The target was a T9SS type A sorting domain-containing protein from Flavobacterium, possibly a single domain of it.

Target sequence: ATLDLFGTLAAYPNPTSGSFEIEIPTKDKEVTIELYNFGGQLVSAKNYVIENGKVQLTLENQPSGIYAAKIYFETPEYIKIIKK

Starting minibinder: SIRPVIQEALEKAFKGMSPRQRTQLRIIIIYLLDIVQSGEEPDERLDREIAEFFRELGMSPEEWVSFFIDIYRRVLSDEELERLRRILERAAQ

Backbone model:
Amino acid sequence: ATLDLFGTLAAYPNPTSGSFEIEIPTKDKEVTIELYNFGGQLVSAKNYVIENGKVQLTLENQPSGIYAAKIYFETPEYIKIIKK
Amino acid sequence: SIRPVIQEALEKAFKGMSPRQRTQLRIIIIYLLDIVQSGEEPDERLDREIAEFFRELGMSPEEWVSFFIDIYRRVLSDEELERLRRILERAAQ
């Protein structure tokens, strides 16, 4: 499998004050998403229910900064999340 | 397309890195590409984290600045490369 650094998925709002969503174009009902801080440390790893093509996520208990979401969608994708 | 070039460089660089280090390198690369292409100034706190990452790997400033220039030379314009060099040299100080 090919490692893809730049996926096509996007998060909204980004930057976020805490809550955000990711639109995932799939017929699957669930998706695993890992959140990492800028130091590469795992913040959370959860399986999310996809509703109307979207997943709801939060970083509200985390410091302001840059995070990455690793989304296990087809080939795993990373996207940048800016927490205000 | 920049994806295949950067992906190849990442796979080569990942040898000998822990999973956390590999993840952090991916994040640094995404971040640097964004700020170079947007023209925004780097966050000073992130400069220190980038330099710390490479000190952790035992790389000198000259080595890791060259590492990023080599990765991006095939995907960035000369202007973007010069901006990248300035950003990296500031972070390396």

All structures and effects on binding were computed, and none was measured.

The first round changed the binder by Leu10Arg + Tyr31Pro + Asp34Asn, and predicted binding worsened greatly. Leu10 had rested on target Leu5, Tyr31 had covered target Phe38 and Ile66, and Asp34 had formed a salt bridge with target Lys80. The variant could not be placed reliably. Proline may have disrupted helix 2, although the added charge or the neutralized Asp34 could also have contributed.

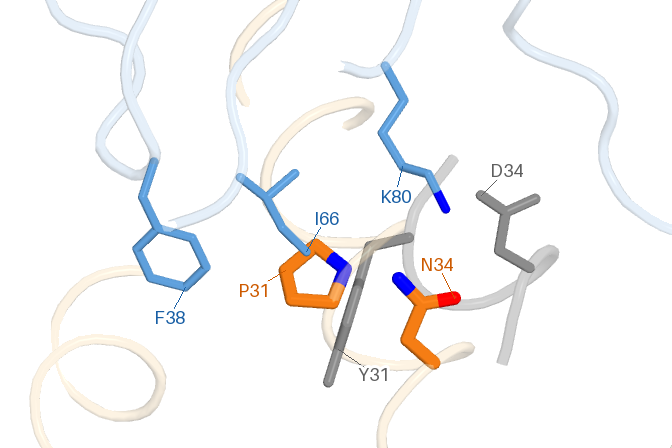
Tyr31Pro and Asp34Asn, with old side chains in gray, new ones in orange, and target Phe38, Ile66 and Lys80 in blue. These views use one predicted model apiece and draw its polar contacts as dashes; the text goes by what most predictions agree on, which may be fewer bonds.

Where Gln24Ala + Arg26Tyr was made in the starting design, predicted affinity slipped. Ala24 still touched target Gly39 but lacked glutamine's hydrogen bond to the target Phe38 backbone. Tyr26 kept the contact with target Tyr78 and lost that with Leu5. The missing hydrogen bond was a plausible but unisolated cause.

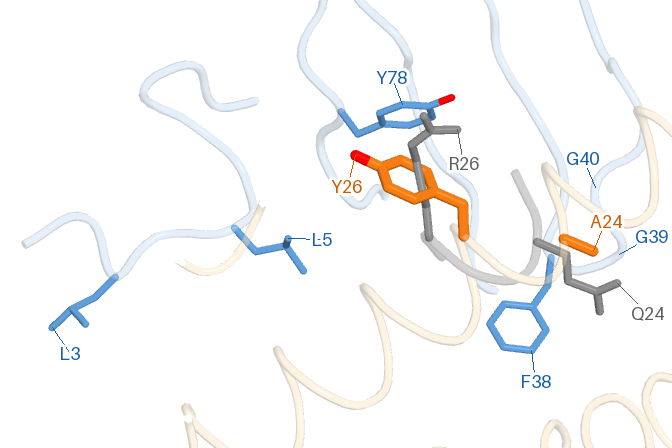
Gln24Ala and Arg26Tyr with target Leu5, Phe38, Gly39 and Tyr78.

For modelled binding, Arg20Gln + Tyr31Phe + Ile50Val was very harmful. Arg20 had hydrogen-bonded to the target Gly39 backbone and lain against Gly40 and Gln41, while binder Tyr31 and Ile50 had met target Phe38. No dependable complex emerged to show which change mattered.

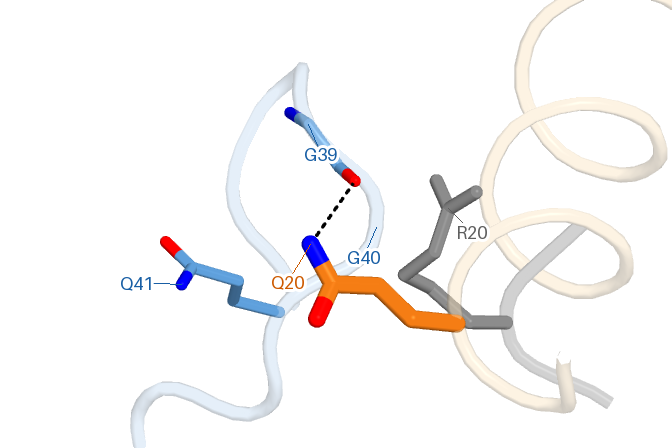
Arg20Gln beside target Gly39, Gly40 and Gln41.

The Arg26Ile form was predicted to perform better than the starting design. Isoleucine retained the packing against target Tyr78, gave up that against Leu5, and the binder shifted on the target. A compact hydrophobic side chain may have suited the aromatic ring better than a flexible, charged one. This became the best design so far.

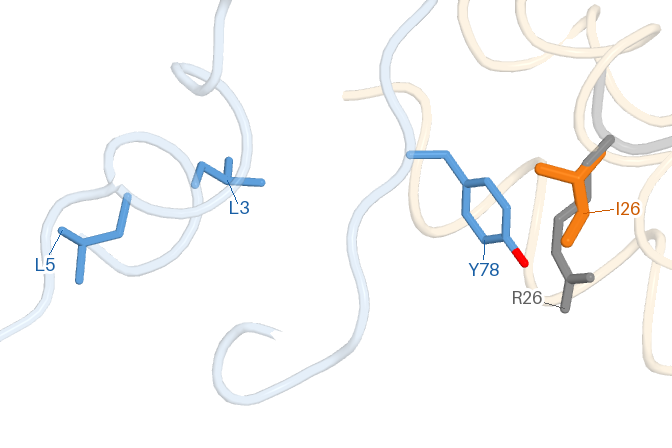
Arg26Ile with target Leu3, Leu5 and Tyr78.

The computed interaction suffered severely with Arg3Gln + Thr23Ser + Glu49Trp. Arg3 had by then settled against target Thr75, Thr23 against target Tyr36 and Gly40, and Glu49 against target Phe38. Tryptophan might have crowded Phe38, but the variant gave no trustworthy bound structure to test that idea.

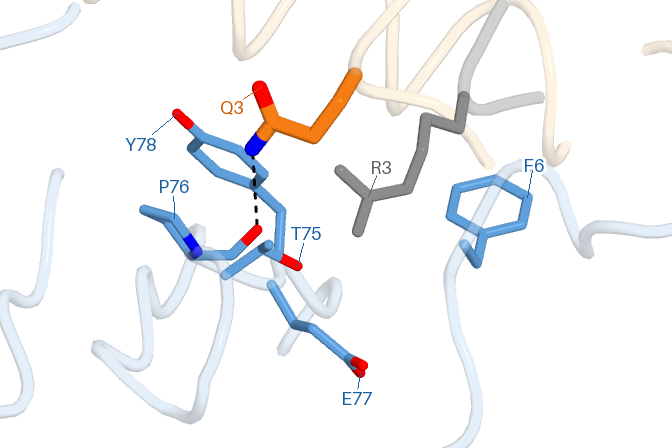
Arg3Gln near target Phe6, Thr75, Pro76 and Glu77.

The next round made Thr23Met + Ile30Met + Leu46Tyr, and predicted binding improved. Met23 kept target Tyr36 and Gly40 and also reached Tyr78. Where Ile30 had touched only target Tyr78, Met30 extended to Phe6, Ile79 and Lys80 as well. Tyr46 preserved the packing on target Phe38 and Ile66 and added a hydrogen bond to the Ile66 backbone, while binder Leu33 gained target Thr2. The longer side chains probably filled the interface more completely. No single change could be credited, and all three were carried forward.

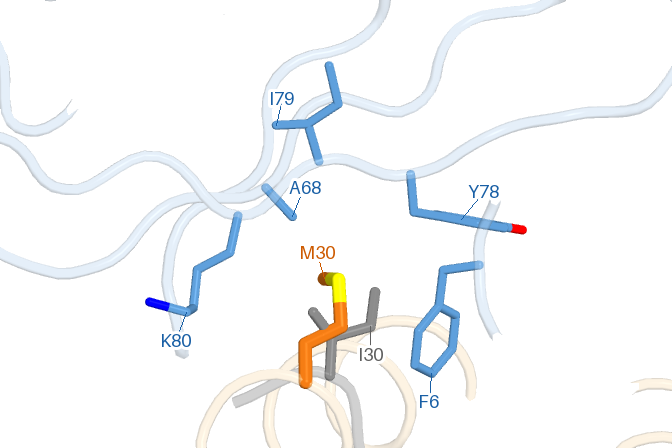
Ile30Met with target Phe6, Tyr78, Ile79 and Lys80.

Where Ile6Val + Ile27Asn was made, predicted affinity was preserved. Val6 stayed on target Leu5. Asn27 remained against target Phe38, lost Ala68, and hydrogen-bonded to the Asn37 and Phe38 backbone, while binder Gln24 lost its own bond there. Binder Arg3 and Leu10 gained contacts with target Pro76 and Phe6, respectively. Gains and losses apparently balanced, and neither change was kept.

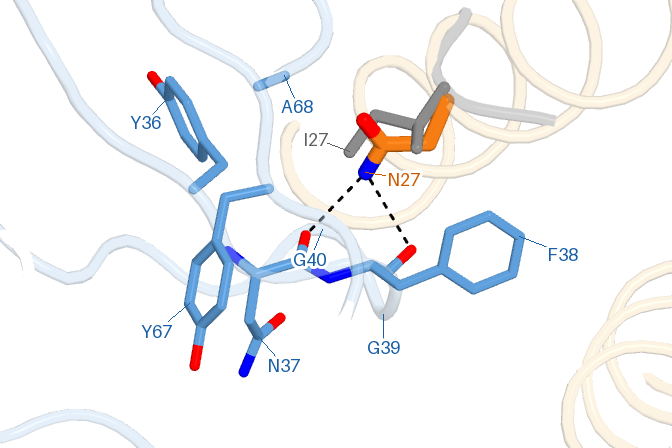
Ile27Asn with target Asn37, Phe38 and Ala68.

For predicted binding, Arg3Lys + Ile27Asn was inconsequential. Position 3 moved from target Leu5 to Phe6, and Asn27 again bonded to the target backbone as Gln24 let go. Binder Leu33 parted from target Thr2, and binder Ile50 from target Phe38. The pair was not retained.

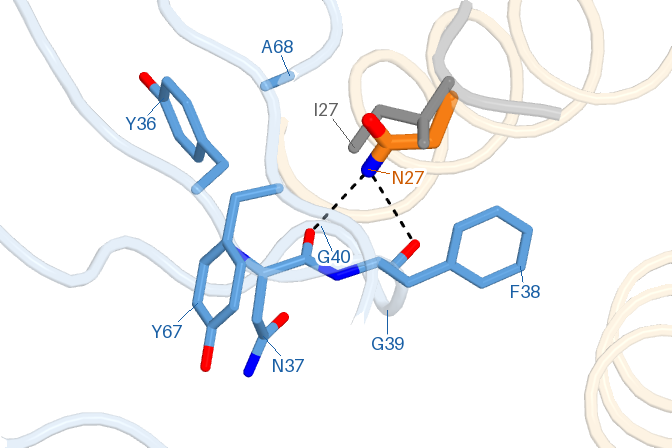
Ile27Asn alongside target Tyr36 through Gly40.

The Gln7Glu + Arg22Gln + Ile27Asn form was modelled on a par with the best design so far and did not replace it. Positions 7 and 22 made no lasting target contact before or after. Asn27 brought the same exchange of backbone bonds, and the Leu33 and Ile50 contacts again disappeared.

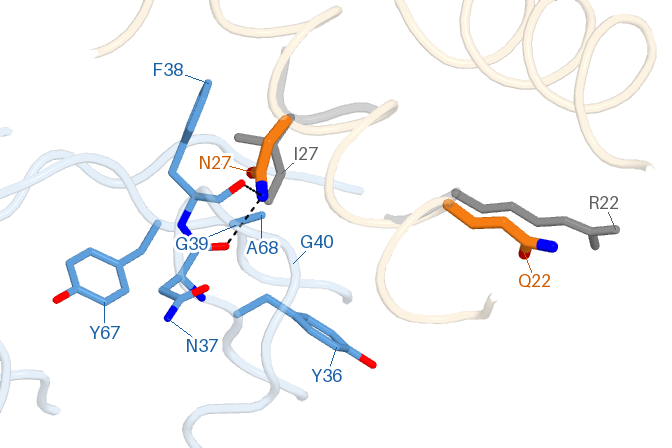
Ile27Asn and Arg22Gln with target Asn37, Phe38 and Ala68.

The predicted interaction between the target and the Arg3Lys variant was essentially unaffected. Lysine exchanged packing on target Leu5 for a hydrogen bond to Thr75 and a salt bridge with Glu77, and binder Leu33 lost target Thr2. Polar contacts from this loop may have offered little over contact with water. Arg3 stayed.

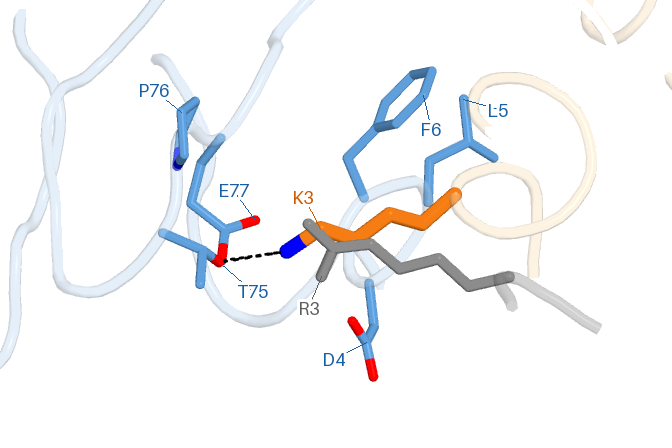
Arg3Lys with target Leu5, Thr75 and Glu77.

The following round made Met23Thr + Ile26Trp, and predicted binding worsened sharply. Thr23 lost target Gly40 but hydrogen-bonded to Tyr78. Trp26 reached beyond target Tyr78 to Leu5, Ala68, Ile79 and Lys80, and bonded to the Leu5 backbone. Binder Arg3 gained target Phe6, whereas Arg20 and Leu33 lost target Gln41 and Thr2. These contacts did not explain so large a decline, although the bulky indole or the loss of methionine might have spoiled the fit.

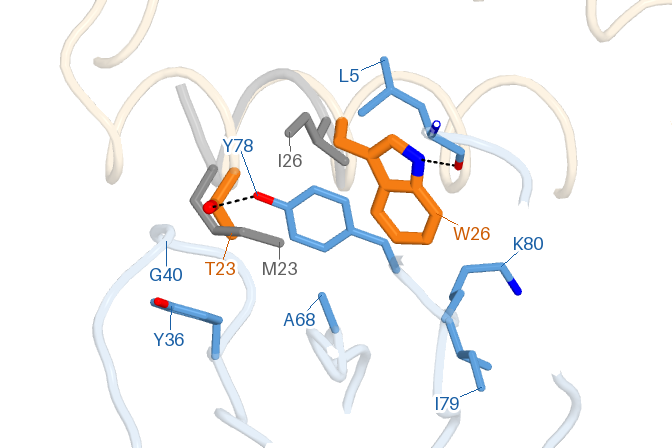
Met23Thr and Ile26Trp with target Leu5, Tyr36, Gly40 and Tyr78.

Where Ile26Val + Tyr46Phe + Glu49Gln was made, computed affinity fell. Val26 touched target Phe6 as well as Tyr78, Gln49 remained on target Phe38, and binder Leu33 left target Thr2. Phe46 still covered target Phe38 and Ile66 but had no hydroxyl to bond to the Ile66 backbone. That loss was a reasonable explanation, though the round did not isolate it.

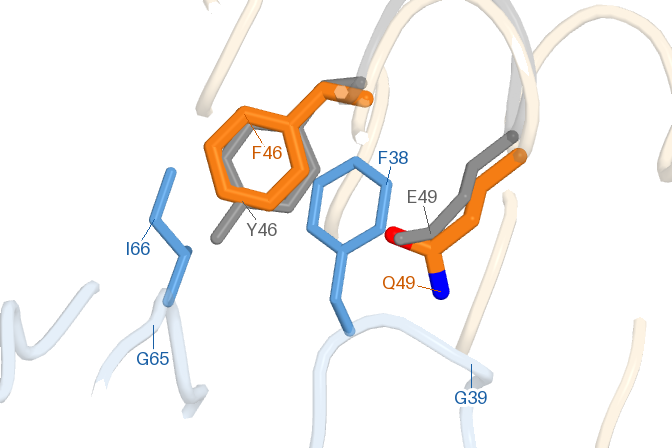
Tyr46Phe and Glu49Gln with target Phe38 and Ile66.

For expected binding, Ile6Val alone made little difference and was not adopted. Valine kept target Leu5 and also touched Phe6, suggesting that either branched hydrophobic residue could serve there.

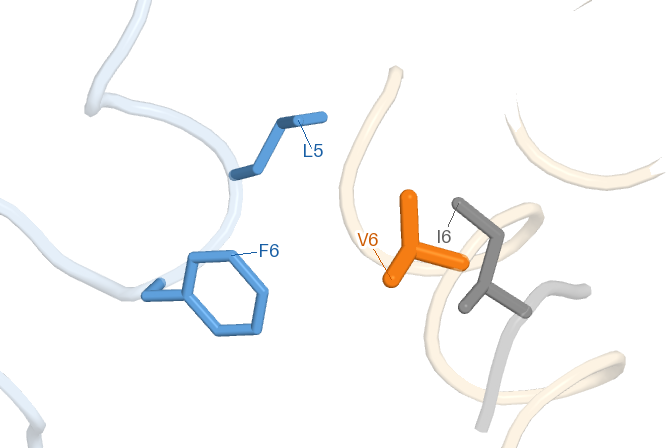
Ile6Val beside target Leu5 and Phe6.

The Arg3Lys + Ile27Asn + Arg45Lys form was predicted to match the best design so far, which stayed in place. Lys3 left target Leu5 for polar contacts with Thr75, Pro76 and Glu77. Asn27 repeated its exchange with binder Gln24, and position 45 only grazed target Ser64 in either form. Binder Ile6 gained target Tyr78, while binder Leu33 and Ile50 lost their contacts.

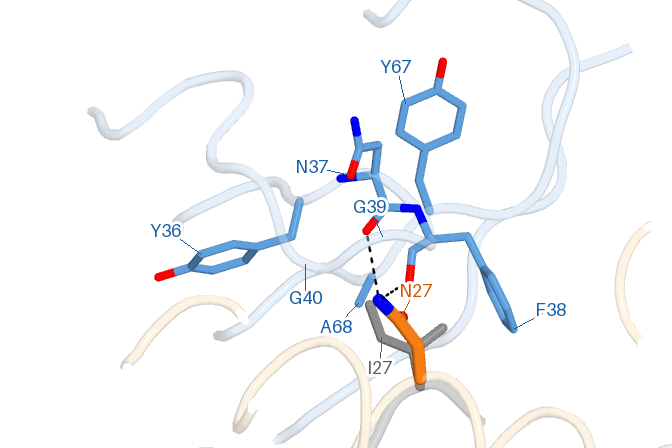
Ile27Asn near target Asn37, Phe38, Tyr67 and Ala68.

The modelled interaction suffered greatly with Gln24Leu + Ile28Glu. Gln24 had bonded to the target Phe38 backbone and touched Gly39, and Ile28 had packed against target Phe38. No reliable binding arrangement remained. Leucine's side chain could not supply that bond, and glutamate would have brought charge beside an aromatic ring, so either could have been responsible.

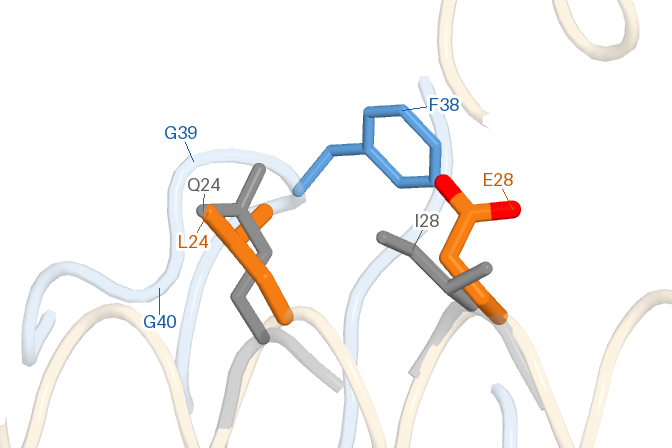
Gln24Leu and Ile28Glu with target Phe38, Gly39 and Gly40.

The next round made Phe14Ser + Leu33Tyr, and predicted binding improved. Leu33 had touched target Thr2, whereas Tyr33 lay against target Leu5, and binder Ile6 gained target Phe6. Position 14 had no persistent target contact in either form. The ring may have found better hydrophobic packing on Leu5, but an indirect effect of Ser14 could not be excluded. Both changes were carried forward.

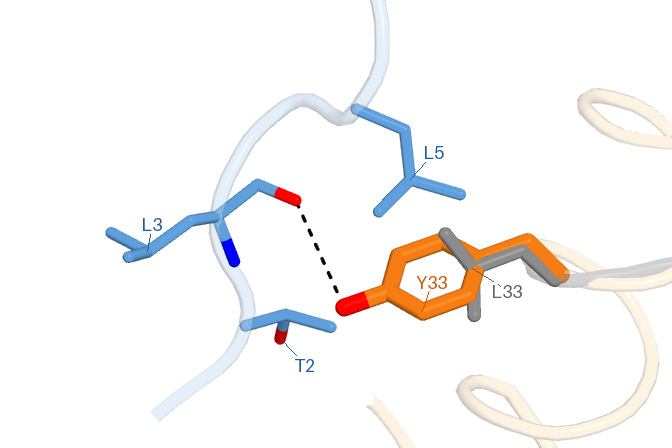
Leu33Tyr with target Thr2, Leu3 and Leu5.

Where Met30Phe + Gln37Arg was made, predicted affinity slipped. Phe30 held target Tyr78 and Lys80 but lost Phe6 and Ile79, and position 37 lost its faint contact with target Thr2. Binder Met23 also left target Gly40, and binder Ile26 and Ile29 left target Phe6. A rigid ring may have fitted this space less well than flexible methionine.

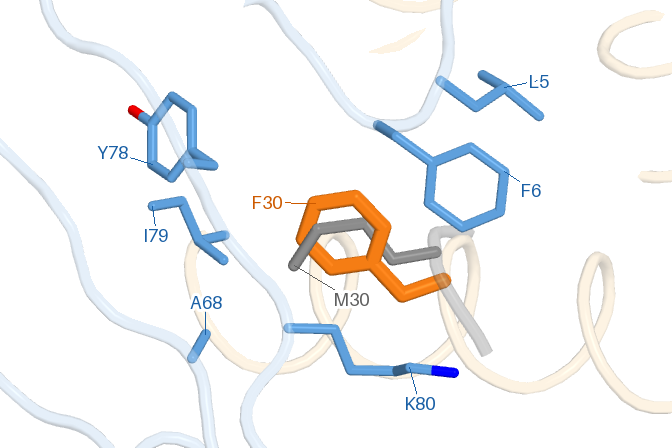
Met30Phe with target Phe6, Tyr78, Ile79 and Lys80.

For computed binding, Ile2Asp + Tyr31Trp + Asp34Asn was harmful. Ile2 had packed against target Phe6 and Tyr78, whereas Asp2 merely brushed target Leu5. Trp31 retained target Phe38 and Ile66, but Asn34 lost the salt bridge and scarcely reached target Lys80. The lost hydrophobic packing and charge pairing were both plausible causes.

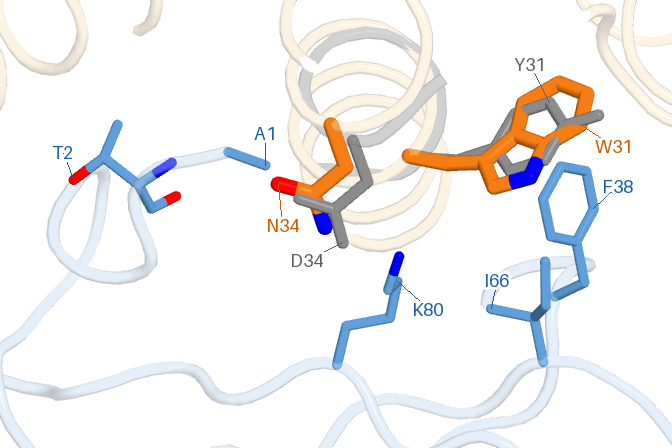
Tyr31Trp and Asp34Asn with target Phe38, Ile66 and Lys80.

The best design overall carried Phe14Ser + Thr23Met + Arg26Ile + Ile30Met + Leu33Tyr + Leu46Tyr. It was predicted to bind far better than the starting design, through a confidently modelled interface.

Final sequence: SIRPVIQEALEKASKGMSPRQRMQLIIIIMYLYDIVQSGEEPDERYDREIAEFFRELGMSPEEWVSFFIDIYRRVLSDEELERLRRILERAAQ

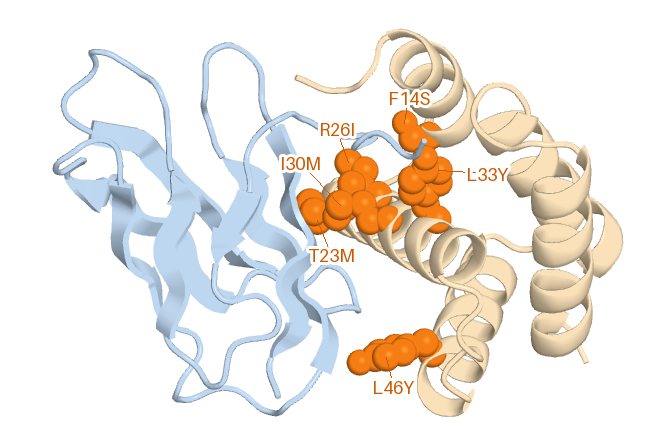
The final complex, with the target in pale blue, the binder in pale orange, and side chains differing from the start as orange spheres.

Taken together, the predictions favored a hydrophobic binder face centred on helix 2. Binder Ile27, Ile28, Tyr31, Tyr46, Glu49 and Ile50 surrounded target Phe38. Target Tyr78 was best served by isoleucine at binder position 26, the only gain traced to a single change, with flexible methionines at 23 and 30. Binder Ile2, Ile6, Leu10, Ile29 and Tyr33 helped cover target Leu5 and Phe6. The favored polar anchors were binder Arg20, Gln24 and Tyr46, which bonded to the target backbone, and an acidic Asp34 opposite target Lys80.

Lysine at binder position 3, valine at 6 and asparagine at 27 were tolerated without predicted gain. Although the unfavorable changes were seen only in combination, the predictions favored keeping the polar anchors and avoiding proline in helix 2, aromatic residues at 26 and 30, and charge at the hydrophobic positions 2, 10 and 28.